Designing a nanobody against a Vagococcus carniphilus post-transcriptional regulator

Target, the post-transcriptional regulator (possibly a single domain of it): MTKISRTKRWLLKSVVKDWLNNLASNGYQGVTENDVWEYLCEYRWKKSSPETIALIKEDIEKMTPNEFFDYQQMKAMMTNDCQNIDDLM

Starting nanobody binder, numbered sequentially along the chain: EVQLVESGGGLVQPGGSLRLSCVGSGRYFRSAVIGWYRQAPGQEPEFLARILGGRITNYADSVKGRFTISRDLAKSTVYLQMDYLKPEDTAVYYCNAEVRFRGYEAWGQGTQVTVSS

Modelled complex:
Amino acid sequence: MTKISRTKRWLLKSVVKDWLNNLASNGYQGVTENDVWEYLCEYRWKKSSPETIALIKEDIEKMTPNEFFDYQQMKAMMTNDCQNIDDLM
Amino acid sequence: EVQLVESGGGLVQPGGSLRLSCVGSGRYFRSAVIGWYRQAPGQEPEFLARILGGRITNYADSVKGRFTISRDLAKSTVYLQMDYLKPEDTAVYYCNAEVRFRGYEAWGQGTQVTVSS
């Protein structure tokens, strides 16, 4: 689990918002800032985040929609694995 | 493993509406990106809309504002509401399920939509 300080979240708010705006310009809807922070803290930076604000910003800017949506699918499949116990898995 | 069955196609007059249904079964349906595509004779397939989960959607510019994708998880069904239909919307409409990180993809058999006066 990686925790990002309140100060870092404040400093990074514009880069996350810019990433979301670019996603929306490509026709995607329904993705929130909290969805992005969940992905970053619980998956992308699970072991460690980049050390500086500049490096964190660069990493967010390099984040692709496919990586983000792969995480969303993986999370959903973990729920389906619980249902697959009923299917004798 | 995912089986997809489309329904709701038919003949409709210009300006009319149709709601297509994609009923899914199998282990990946709820976690998959479910999409609608169409293909008219002699043309390349065209992406229309996709939904991940119950809330994340993406639309092609050609149908934005006229088509709405939605999902009823309890009924294992994804819908495509098509409004203000035009003759150029005439095509076979296909439902698709994709789990990209598993390399998995499945298609339905398709349903015909014809928009003609």
């Amino acid at each position: 689990m990686t925790k990002i300080s309140r100060t870092k979240r404040w400093l990074l708010k514009s880069v996350v918002k810019d990433w979301l705006n670019n996603l929306a310009s490509n026709g995607y809807q329904g993705v929130t800032e909290n969805d992005v922070w969940e992905y970053l803290c619980e998956y992308r930076w699970k072991k460690s985040s980049p050390e500086t604000i500049a490096l964190i910003k660069e990493d967010i800017e390099k984040m692709t929609p496919n990586e983000f949506f792969d995480y969303q699918q993986m999370k959903a499949m973990m729920t389906n694995d619980c249902q697959n116990i009923d299917d004798l898995m | 493993e995912v089986q997809l069955v489309e329904s709701g196609g038919g003949l409709v007059q210009p300006g009319g509406s149709l709601r297509l249904s994609c009923v899914g079964s199998g282990r990946y349906f709820r976690s998959a990106v479910i999409g609608w595509y169409r293909q008219a004779p002699g043309q390349e397939p065209e992406f229309l809309a996709r939904i991940l989960g119950g809330r994340i959607t993406n639309y092609a510019d050609s149908v934005k504002g006229r088509f709405t994708i939605s999902r009823d998880l309890a009924k294992s069904t994804v819908y495509l509401q098509m409004d203000y239909l035009k003759p150029e919307d005439t095509a076979v409409y296909y439902c698709n399920a994709e789990v990209r990180f598993r390399g998995y993809e499945a298609w339905g058999q398709g349903t015909q939509v014809t928009v003609s006066s």

All structures and binding effects here are model predictions, so experiments might show something different.

1. With Arg27Ser, binding was expected to stay level with the starting design, the initial reference. Arg27, in the binder's CDR1, had only grazed the target's Asn80, Asp81 and Asn84, and serine made no lasting contact. The long, charged side chain apparently contributed little, and the reference was unchanged.

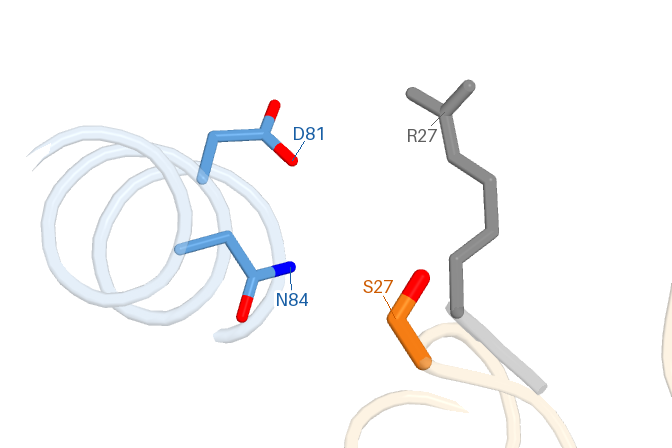
Arg27Ser near the target's Asp81 and Asn84, with the old side chain in gray, the new one in orange and target residues in blue. Each close-up shows one of several predicted models, with close polar atoms joined by dashes; the discussion ignores those that don't recur across predictions.

2. Ser31Asp/Arg50Gln weakened predicted binding and was dropped. In CDR1, Ser31 had rested against the target's Ala76 and Met77 and made a backbone hydrogen bond to its Gln73. In CDR2, Arg50 had hydrogen-bonded to the target's Tyr28. The mutant could not be placed reliably on the target. A charge beside nonpolar residues, or a shorter reach toward the tyrosine, might explain this, but the two effects were not separated.

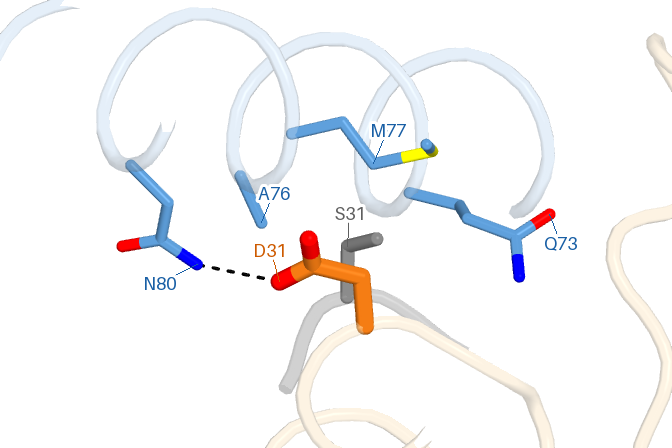
Ser31Asp with the target's Gln73, Ala76, Met77 and Asn80.

3. Asn58Gln was assessed, and the predicted verdict was neutral. In CDR2, Asn58 had hydrogen-bonded to the backbone of the target's Asn26 and Gly27 while lying against Gly27 and Tyr28. The longer glutamine kept the packing and traded the Gly27 bond for one to Tyr28, and binder Tyr59 gained contact with target Gln29. The exchange seemed roughly even, and the reference stood.

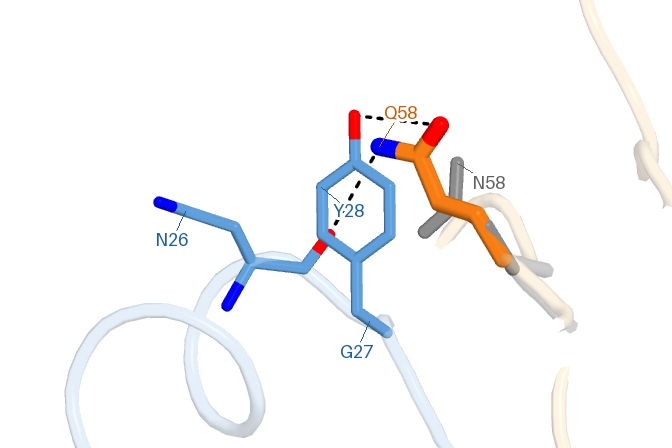
Asn58Gln with the target's Asn26, Gly27 and Tyr28.

4. With Thr57Val/Arg100Phe, binding was expected to fall below the reference. Thr57 in CDR2 had shared a backbone-to-backbone hydrogen bond with the target's Gln29. Arg100 in CDR3 had formed a salt bridge with the target's Asp70, touched Asn66 and made a backbone hydrogen bond to Gln73. No dependable binding geometry emerged, and the pair was discarded. Phenylalanine cannot form a salt bridge, which was a plausible cause, although the valine may also have mattered.

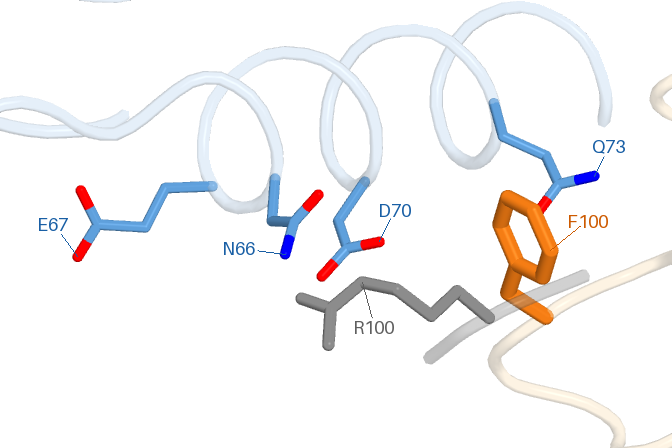
Arg100Phe with the target's Asn66, Glu67, Asp70 and Gln73.

5. Arg55Lys/Asn58Lys improved predicted binding, and this CDR2 double mutant became the reference. Lys55 preserved the salt bridge with the target's Asp35 but lost arginine's hydrogen bond to the Gly30 backbone. Lys58 still bonded to the target's Asn26 backbone and lay against Gly27 and Tyr28, without the Gly27 hydrogen bond. Binder Ile56 also lost contact with target Phe69. These losses did not explain the gain, and neither lysine could be credited alone.

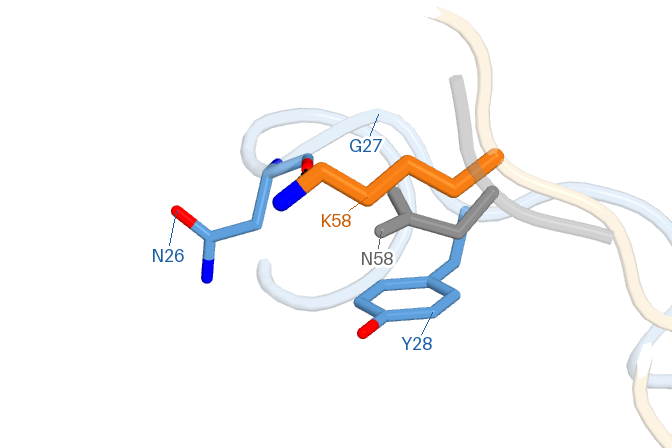
Asn58Lys with the target's Asn26, Gly27 and Tyr28.

6. For Phe101Leu, the predicted verdict was neutral. Phe101 in CDR3 had covered Asp70, Gln73, Met74 and Met77 on a target helix. Leucine reached the same residues and added a backbone hydrogen bond to Gln73. A smaller hydrophobic side chain seemed adequate in this background, but the reference kept phenylalanine.

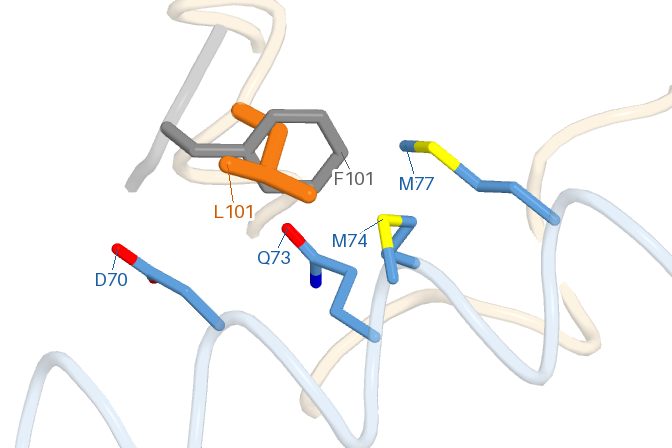
Phe101Leu with the target's Asp70, Gln73, Met74 and Met77.

7. With Tyr28Trp in the binder's CDR1, binding was expected to match the reference. Both aromatic side chains leaned on the target's Met77, a natural pairing since methionine packs well against rings. The larger ring found no additional partner, and tyrosine stayed.

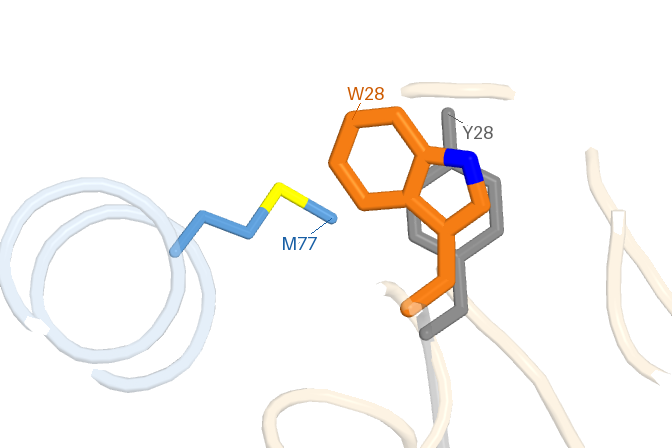
Binder Tyr28Trp with the target's Met77.

8. Glu98Tyr had essentially no effect on predicted binding and was not kept. This CDR3 position made a backbone hydrogen bond to the target's Gln73 with either residue, which suggested that the side chain mattered little. Binder Arg50's hydrogen bond to target Tyr28, absent from the current reference, reappeared without evident benefit.

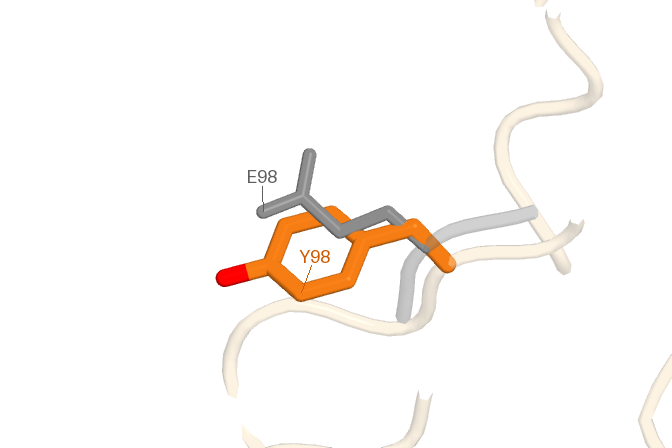
Glu98Tyr, with no target residue close enough to be drawn.

9. Arg102Ile was assessed, with a predicted verdict of neutral. Arg102 in CDR3 had touched the target's Met77, whereas isoleucine held no persistent contact. That interaction was probably peripheral, and the reference retained arginine.

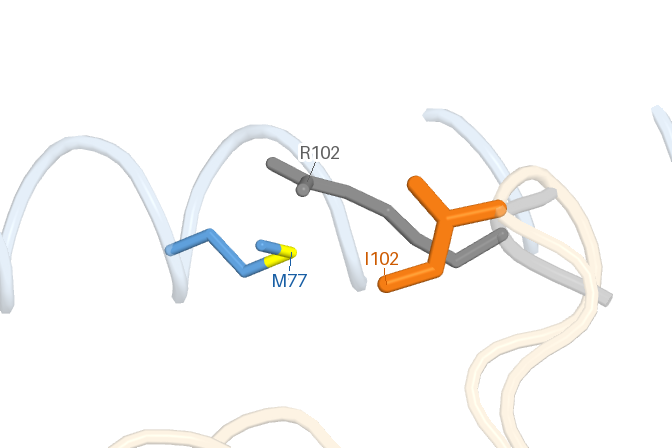
Arg102Ile with the target's Met77.

10. With Arg100Gln, binding was expected to decrease relative to the reference. Glutamine kept the backbone hydrogen bond to the target's Gln73 but lost the Asp70 salt bridge and the Asn66 contact. The neighboring binder residue, Phe101, also lost contact with Asp70. This single mutation suggested that arginine's charge and reach mattered, in agreement with mutant 4, and Arg100 was retained.

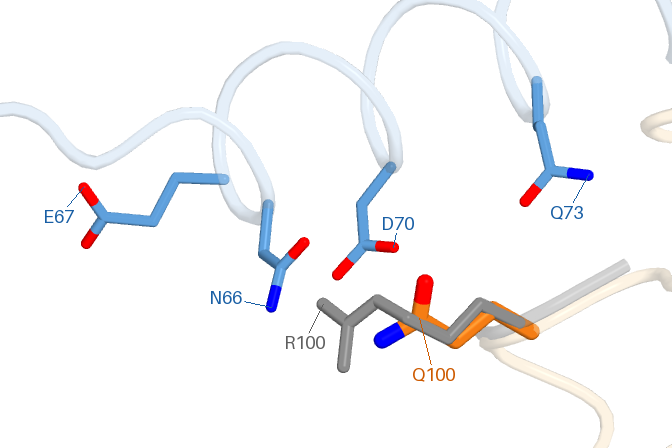
Arg100Gln with the target's Asn66, Glu67, Asp70 and Gln73.

11. Val33Thr strengthened predicted binding and was carried forward in a new reference. Val33 in CDR1 had only brushed the target's Gln73, whereas threonine hydrogen-bonded to it. Threonine is similar in shape but has a hydroxyl in place of a methyl, which probably suited the polar glutamine. Binder Arg50 also gained a hydrogen bond and packing with target Tyr28, while binder Ser31 lost its backbone bond to Gln73.

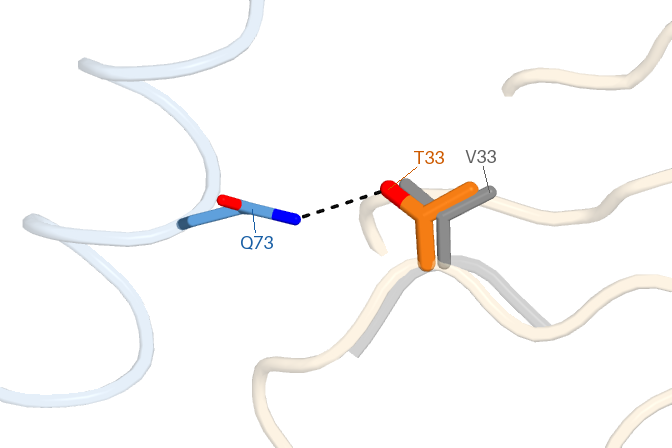
Val33Thr with the target's Gln73.

12. For Ile56Thr, the predicted verdict was a loss. Ile56 in CDR2 had packed against the target's Val31. Threonine touched both Val31 and Phe69, but binder Arg50 lost its hydrogen bond and packing with target Tyr28. A hydroxyl may have been a poor match for this nonpolar patch, or the disturbance at Arg50 may have been responsible. Isoleucine stayed.

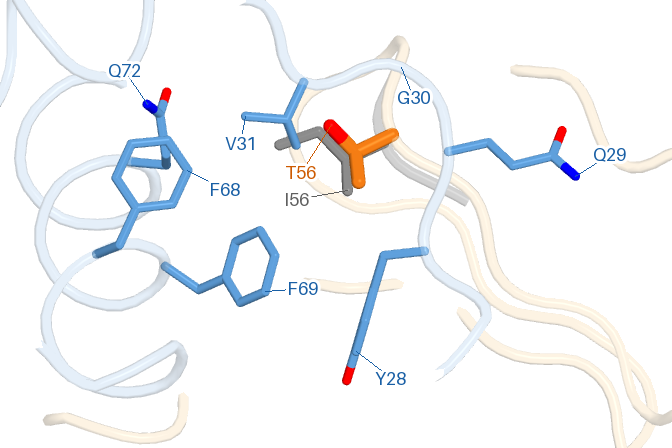
Ile56Thr with target residues including Tyr28, Val31 and Phe69.

13. With Arg50Lys, binding was expected to remain level with the reference. Lysine reproduced both the hydrogen bond and the packing with the target's Tyr28. Either long, basic side chain appeared to serve, and arginine was kept.

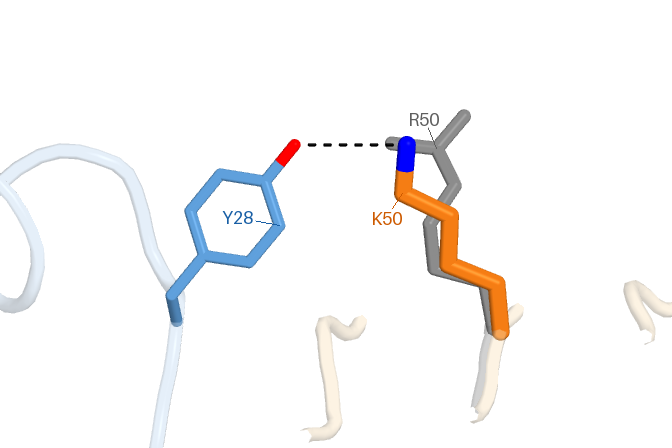
Arg50Lys with the target's Tyr28.

14. Ser31Ala improved predicted binding, and the mutant became the reference. Serine had lain against the target's Ala76 and Met77, and alanine kept those contacts while also packing against Gln73. Removing the hydroxyl probably suited this largely nonpolar spot. That reading was consistent with mutant 2, although the aspartate there was never tested alone.

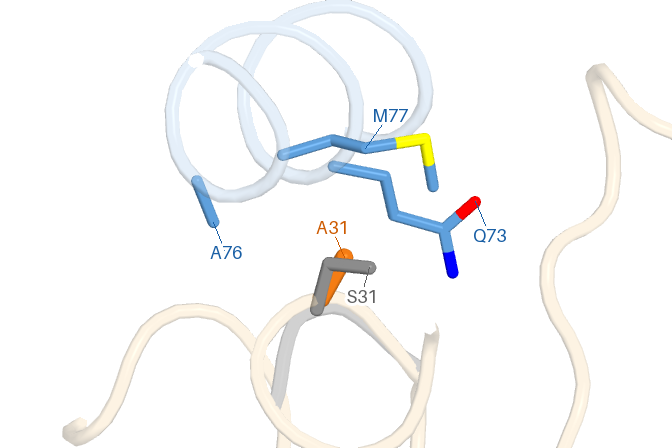
Ser31Ala with the target's Gln73, Ala76 and Met77.

15. Phe101Leu was assessed on the updated reference, and the predicted verdict was a loss. As before, leucine contacted the target's Asp70, Gln73, Met74 and Met77 and added a backbone hydrogen bond to Gln73. This time binder Arg50 stopped packing against target Tyr28, while binder Leu52 began to. The local contacts did not explain the difference from mutant 6, so the effect seemed to depend on the background, which now included Ala31 and Thr33. Phenylalanine was retained.

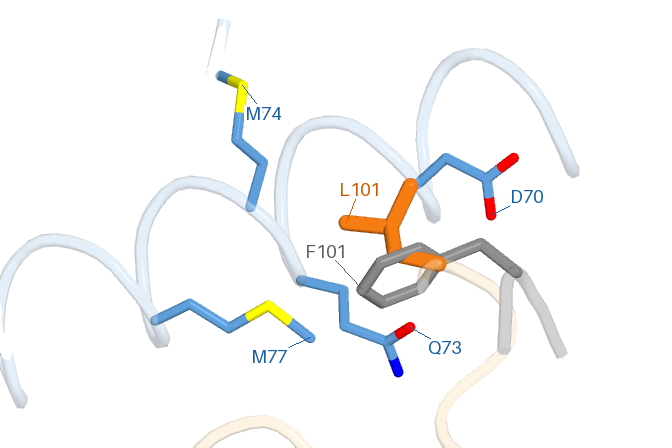
Phe101Leu with the target's Asp70, Gln73, Met74 and Met77.

16. With Lys55Ser/Phe101Val, binding was expected to drop relative to the reference. Serine gave up the salt bridge with the target's Asp35 and only skimmed Gln29 and Gly30. Valine kept phenylalanine's partners and added a backbone hydrogen bond to target Gln73, as did binder Ala31. Binder Arg102 gained contact with target Met77, while Arg50 lost its packing against target Tyr28. Either the missing charge or the smaller hydrophobic side chain could have caused the decline, and neither mutation was kept.

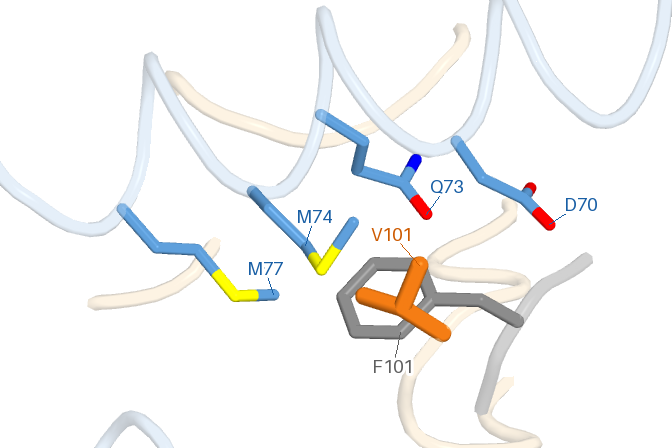
Phe101Val with the target's Asp70, Gln73, Met74 and Met77.

The best design overall was mutant 14, which carried Ser31Ala/Val33Thr/Arg55Lys/Asn58Lys. It was predicted to bind far better than the starting nanobody, with moderate confidence in the modelled interface.

Final sequence: EVQLVESGGGLVQPGGSLRLSCVGSGRYFRAATIGWYRQAPGQEPEFLARILGGKITKYADSVKGRFTISRDLAKSTVYLQMDYLKPEDTAVYYCNAEVRFRGYEAWGQGTQVTVSS

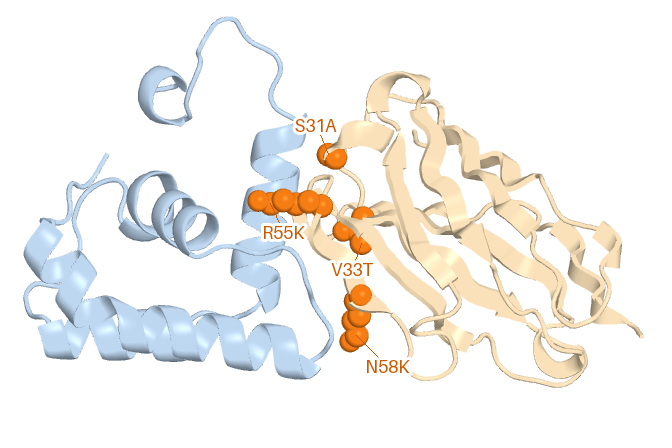
The whole final complex, with the target in pale blue, the binder in pale orange and the side chains that differ from the start as orange spheres.

The predictions favored a binder that engaged two regions of the target. Along the helical surface from Asn66 to Met77, they favored binder Arg100 paired with target Asp70, and a large hydrophobic residue, preferably phenylalanine, at binder position 101. They also favored a small nonpolar residue at binder position 31 beside target Ala76 and Met77, and threonine at position 33 to hydrogen-bond with target Gln73.

Around the target's loop from Gly27 to Thr32, the preferred binder had isoleucine at position 56 against target Val31, and arginine or lysine at 50 against target Tyr28. Lysines at binder positions 55 and 58, favored as a pair, reached target Asp35 and the Asn26 backbone, respectively. Binder positions 27, 28, 98 and 102 tolerated the substitutions tried but gained nothing from them.

The predictions argued against removing the positive charge at binder position 100, putting a polar residue at 56, or shrinking 101 in the improved background. Evidence from double mutants also counted, less firmly, against an acid at 31 and against losing the basic residues at 50 and 55.